Designing a minibinder against ubiquitin-related modifier 1

The target is a eukaryotic homolog of ubiquitin-related modifier 1, a small protein of the ubiquitin-like family. The site is a patch of leucine-rich strands bordered by loops and helices that carry several charged side chains.

Target sequence: MVWVYLQFSGGLETLFDNVKSHKVDIPSKKPDRTTVKSVVSYIQKKMLKKNPEMFLKGKELRPGILVLINDIDWELGGKEECIVESNDVVLFLSTLHGG

The starting binder, 82 residues long: SEERIRELERIARALEREARAYRRFAETLQRLIEEQERFGDGSPESRETLEILRRAYEKNLEYERRTKEKIREVRRMIRALQ

Predicted starting complex, target first:
């Protein structure tokens, strides 16, 4: 089991009752292989109640959402395959491009 | 040995890719900061978004710098083995 801090900003917090930071335990069969994909699946199944389309397009994150792991772009770690470790901060930020 | 030099060259190339990734993301963050400054409404939420973007911008520039320093060290090691 891997615990992380999930943070939501840029309007995404409204999907979670305006709670911006969540300490969660991510179920994992192989803790050394817990990924952002695991985190997104957890959010979809356990945390999203209303308006899931503001966060997901199908099973993937909606385009336009930044994913930062300890302030570093998730692309560097392989996007959905990026490994997360306990005490990581995974931030999801929706930005407005041109209004 | 020649194997050691080849290993160090692979490490240098990986570090170069990493440094470029930090720089590219910092440039993306800079653009997003400018957009937020133009279109933000000055609300606490808008200011928080700017704080997040600026913190990430500074960290990615710091990591680029540290990675470039590691590249220089690796290249010095290669020269010492040649």

All structures and outcomes here are computed predictions, and none has been tested experimentally.

The binder meets the site with two helices, the first reaching toward the target's L66, L68 and L76, the second toward its K20, D71, L91 and L93. Each mutant is made from the current lead, the best design so far, and compared with it.

Which is predicted to bind more tightly, the starting design or a mutant with F to Y at position 39? Neither; they look equivalent. On the binder's first helix, neither ring makes steady contact with the target, so the added hydroxyl probably has little to gain or disturb. F39 stays.

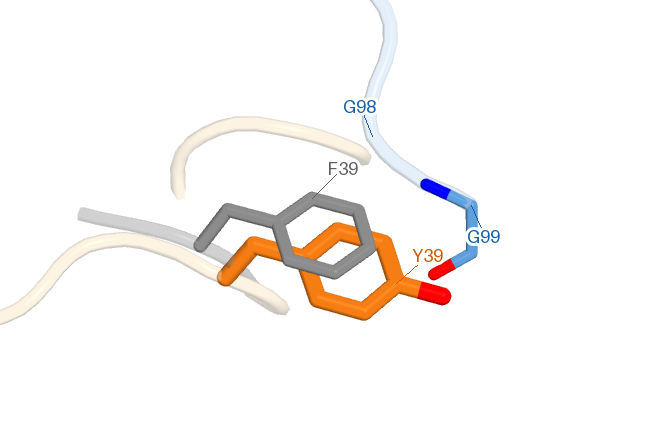
F to Y at position 39 near the target's G98 and G99, with the old side chain gray, the new one orange and target residues blue. In every panel, a dashed line is a polar contact in that particular model; the discussion ignores those that don't recur across predictions.

Should we expect F to H at position 25, E to L at position 48 and R to H at position 55 to leave binding intact, or change it? They change the prediction greatly for the worse, and the mutant cannot be placed reliably on the target. In the lead, binder F25 rests on the target's L68 and D73, while E48 and R55 form salt bridges with its K20 and D71. Making the ring polar and giving up two charge pairs could each do harm, and their shares cannot be separated.

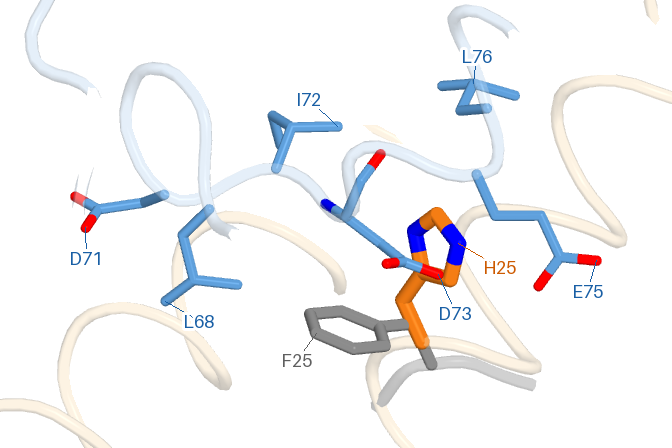
F to H at position 25, laid onto the lead's pose, with the target's L68, D73 and neighbors.

Would E to I at position 18, L to F at position 32 and N to P at position 60 count as affinity-maturing? No, predicted affinity erodes severely, and again no dependable pose emerges. Binder E18 originally lies against target L76, L32 against L66 and T95, and N60 hydrogen-bonds to the backbone of D71. Proline cannot donate that bond and tends to break helices, which makes it a suspect, though the bulkier F32 or branched I18 may contribute.

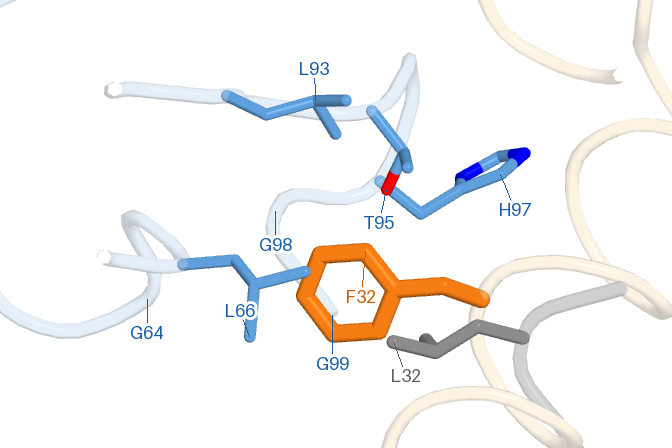
L to F at position 32, with the target's L66, L93, T95 and H97.

Is predicted binding increased, decreased or unchanged by E to R at position 45? Increased. The old glutamate, on the second helix, only grazes the target's E13, which has the same charge. Arginine forms a salt bridge with E13 and lies across target G10 and G11, where the lack of side chains leaves room. Turning a likely repulsion into an attraction plausibly explains the gain, and this mutant becomes the current lead.

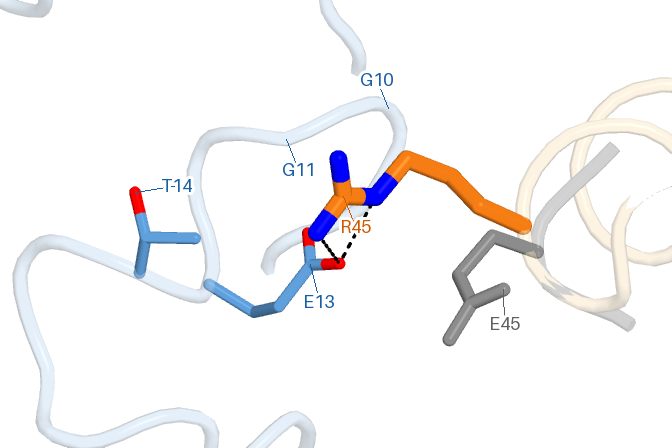
E to R at position 45, with the target's G10, G11, E13 and T14.

Would one anticipate weaker, comparable or better binding from R to Q at position 45 with E to Q at position 48? Weaker binding is predicted. Binder Q45 only brushes target E13 and leaves the glycines, while Q48 still touches target K20 but has no charge to pair with it. Binder I52 also loses target L93. With both salt bridges gone, polarity alone seems a poor replacement for charge, and the lead stands.

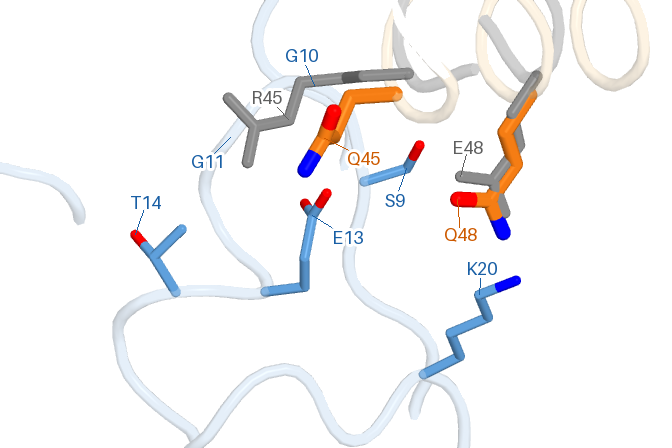
R to Q at position 45 and E to Q at position 48, with the target's G10, G11, E13 and K20.

Compare the lead with a mutant carrying E to K at position 18 and R to M at position 55: which should bind more tightly? The lead does, by prediction. Binder K18 settles against target L76, which E18 hardly reaches in this lead. But M55 gives up arginine's packing and salt bridge with target D71, and binder I52 slips off target L91. The lost charge pair is the likelier cause, although it is not tested alone.

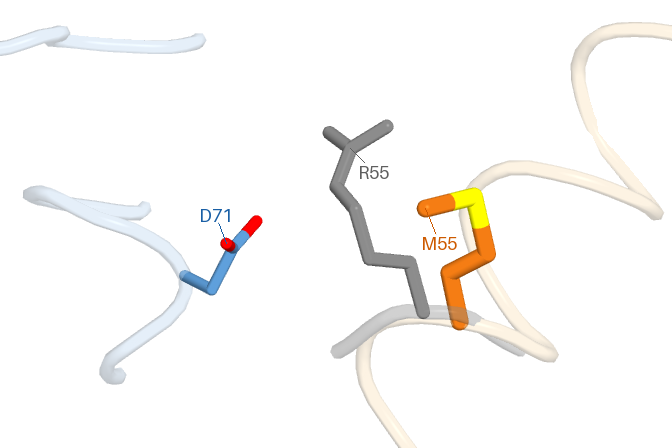
R to M at position 55, with the target's D71.

Should we expect E to D at position 35 to preserve binding, or alter it? Predicted binding stays essentially intact. Binder E35 touches the target's L96 and H97, and the shorter aspartate keeps only H97. That extra reach toward the target's tail apparently matters little, and the lead keeps E35.

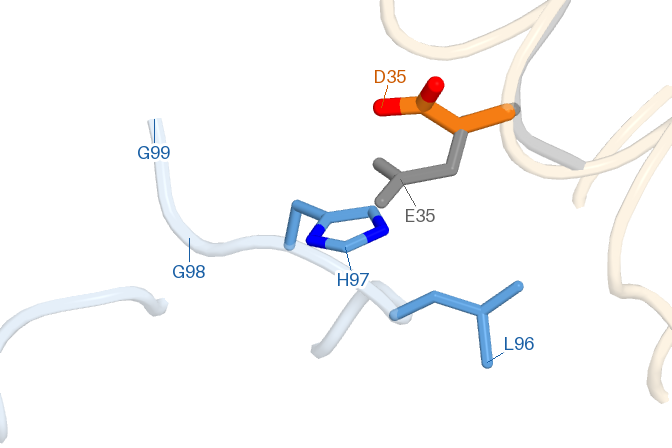
E to D at position 35, with the target's L96, H97, G98 and G99.

Would F to Y at position 25, Q to W at position 36 and N to S at position 60 mature affinity? No, predicted affinity drops sharply. Binder Y25 keeps target D73 but trades L68 for L76, W36 moves from target L96 to T95 and H97, and the short S60 loses the backbone bond to target D71. Elsewhere, binder A56 gains target L68, and K59 replaces Y22 against target I72. The displaced ring and missing hydrogen bond may outweigh the new contacts, but no single substitution can be blamed.

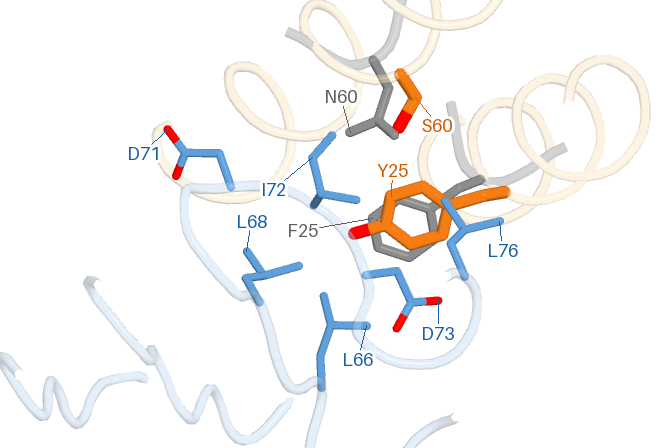
F to Y at position 25 and N to S at position 60, with the target's L68, D71, D73 and L76.

Do Y to S at position 22 and E to D at position 48 increase predicted binding, decrease it or leave it unchanged? They increase it. Binder S22 gives up tyrosine's packing on target I72 and only skims L76, while D48 keeps the salt bridge to target K20 and adds a hydrogen bond to S9. Binder A56 now meets target L68, and N60 gains target I72 and a backbone bond to D73. The smaller side chains may let the second helix sit closer, and both are carried forward.

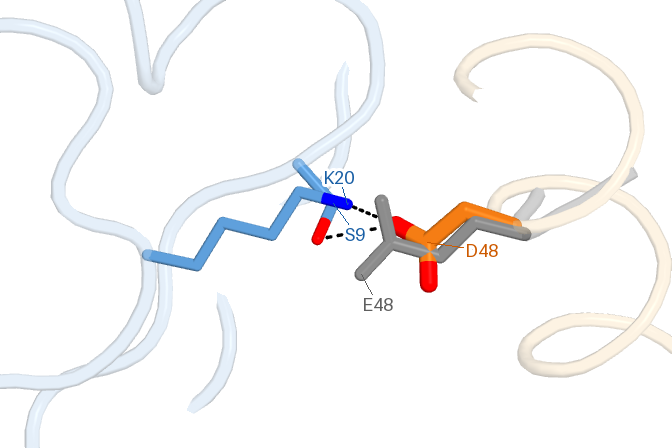
E to D at position 48, with the target's S9 and K20.

What binding would one anticipate from F to Y at position 25, T to N at position 49 and N to K at position 60? Much weaker binding is predicted, in a different pose. Binder Y25 loses the target's L68 and D73, N49 loses L93, and K60 merely grazes L76 where asparagine bonded to the backbone of D71 and D73. The same two positions, 25 and 60, changed in an earlier large loss, suggesting that at least one has strict requirements.

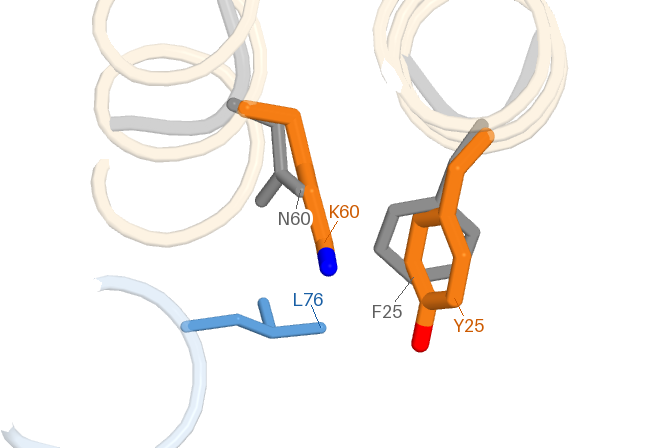
N to K at position 60 and F to Y at position 25, with the lead laid onto the mutant's pose and target L76 drawn.

Which is modelled to bind more tightly, the lead or a mutant with E to I at position 35? They come out about even. Binder E35 lies against target H97, whereas isoleucine scarcely reaches it. Since aspartate is tolerated too, this position seems to contribute little, and the lead is unchanged.

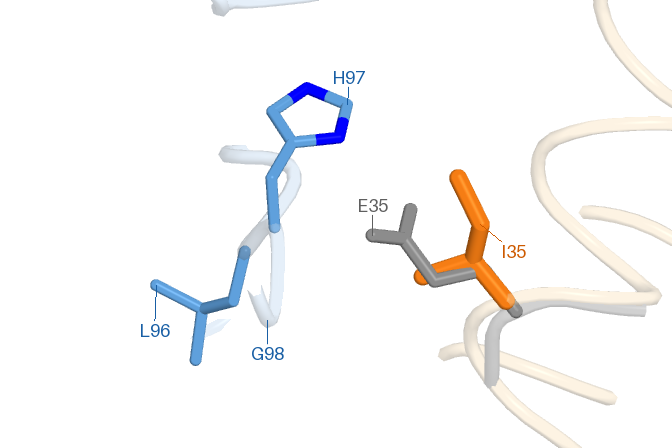
E to I at position 35, with the target's L96, H97 and G98.

Should R to W at position 45, I to A at position 52 and K to H at position 59 leave binding as it is, or shift it? They shift the prediction far downward, with no trustworthy pose. Tryptophan cannot keep arginine's salt bridge to target E13, alanine is probably too small to cover target L91 and L93 as isoleucine does, and histidine replaces a lysine lying on target D71. Any of these may contribute.

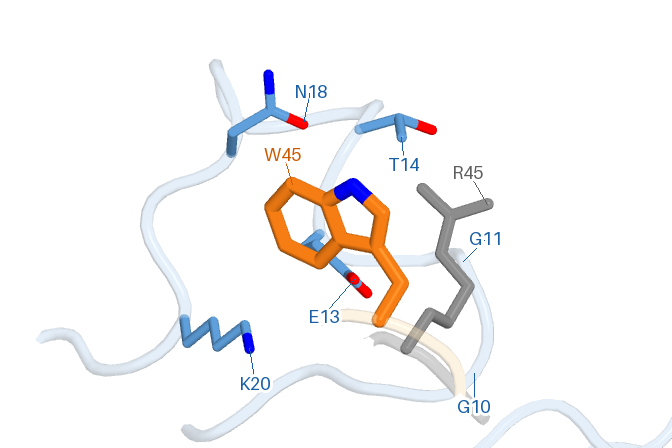
R to W at position 45, with the target's G10, G11, E13 and T14.

Is K to F at position 59 an affinity-maturing substitution? No, predicted affinity falls. The ring keeps lysine's contact with target D71 and adds I72, and binder E18 and L32 gain target L76 and L66. However, binder I52, R55 and A56 lose their packing on target L91, D71 and L68, respectively. The bulky ring may unseat the second helix, or the acidic loop may prefer a positive neighbor. K59 stays.

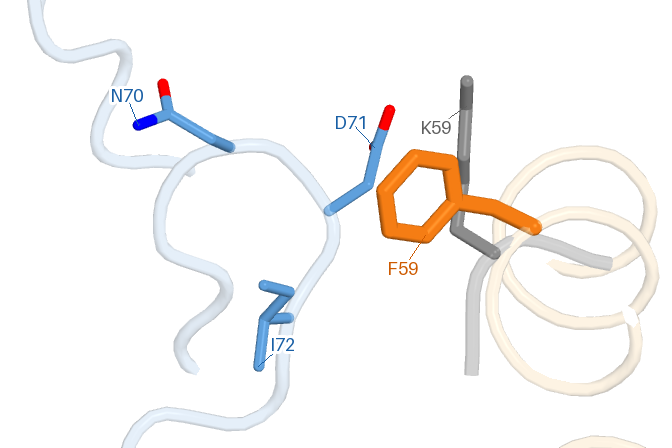
K to F at position 59, with the target's N70, D71 and I72.

Does predicted binding rise, fall or hold with S to H at position 22, A to L at position 56 and Y to F at position 63? It rises. Binder H22 reaches target I72, L56 keeps alanine's contact with L68 and extends to D71, and F63 keeps I72 while exchanging L76 for D71. Binder E18 and L32 gain target L76 and L66, though D48 loses its bond to target S9, and T49 and I52 leave L93 and L91. Fuller packing around the target's D71 and I72 may outweigh those losses. Credit belongs to the trio, which enters the current lead.

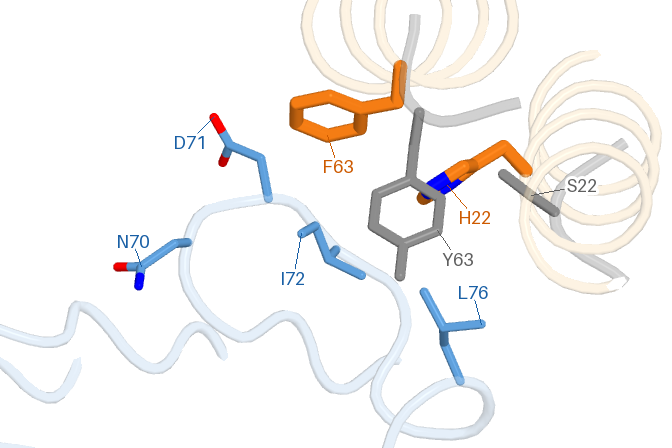
Y to F at position 63 and S to H at position 22, with the target's N70, D71, I72 and L76.

How would one expect D to F at position 48 with L to H at position 53 to compare with the lead? Far weaker binding is anticipated, and the binder adopts another pose. Binder D48's salt bridge to target K20 and L53's packing on target L93 both disappear, and neither new ring finds a steady partner. A nonpolar group facing lysine and a polar one facing leucine are both plausible mismatches.

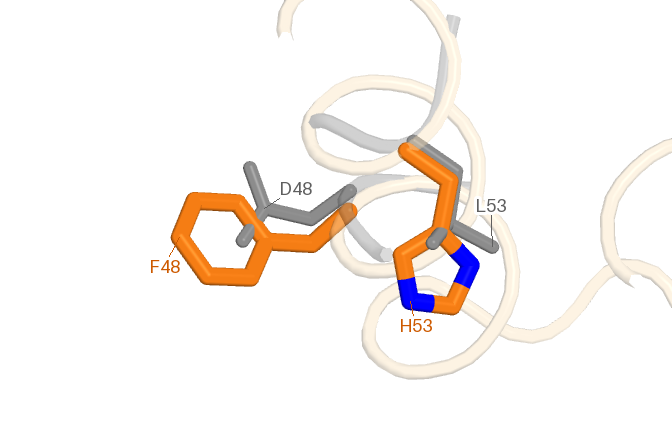
L to H at position 53 and D to F at position 48, with the lead laid onto the mutant's pose and no target residue near enough to draw.

Which should bind more tightly, the lead or a mutant with E to K at position 18, L to K at position 53 and K to R at position 59? The lead, by a wide predicted margin. Binder R59 forms a salt bridge with target D71, which lysine hardly touches here, and T49 regains target L93. Yet K18 loosens from target L76, K53 only grazes L93 and T95, and binder L32 and E35 lose target L66 and H97. Putting a charge on the leucine patch is a likely cost, though the three substitutions are not separated.

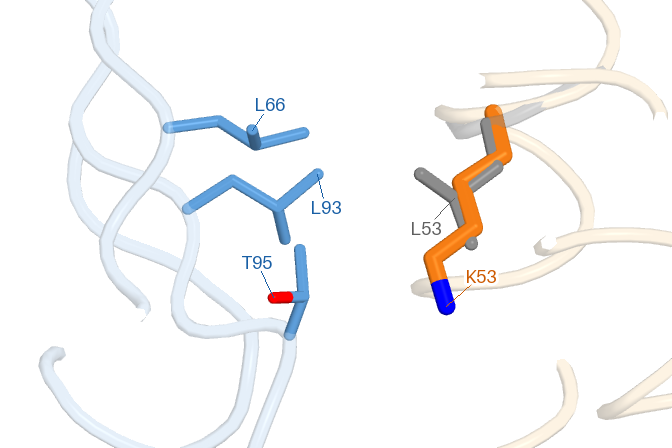
L to K at position 53, with the target's L66, L93 and T95.

The best design overall is the lead carrying H22, R45, D48, L56 and F63. It is predicted to bind far better than the start, with a confidently modelled interface.

Final sequence: SEERIRELERIARALEREARAHRRFAETLQRLIEEQERFGDGSPRSRDTLEILRRLYEKNLEFERRTKEKIREVRRMIRALQ

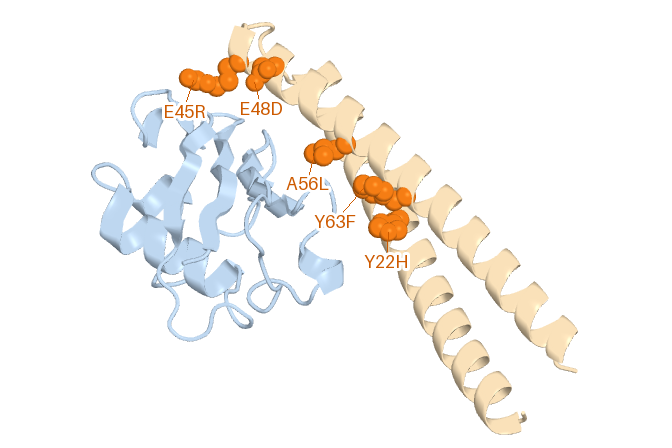
The whole final complex, target pale blue and binder pale orange, with side chains that differ from the start as orange spheres.

For this target, the predictions favor a nonpolar center ringed by matched charges. Binder F25, L32, L53 and L56 cover the target's L66, L68 and L93, while H22 and F63 pack against its I72. At the rim, they favor arginine at position 45 for target E13, an acid at 48 for K20, arginine at 55 for D71, and asparagine at 60 for the backbone of that same loop. Only the gain from R45 is isolated; the other preferences are inferred from contacts and combined substitutions. Positions 35 and 39 tolerate the replacements tried. The predictions argue against removing the rim charges, placing polar or charged groups at 25 and 53, replacing N60, or putting a bulky aromatic ring at 59.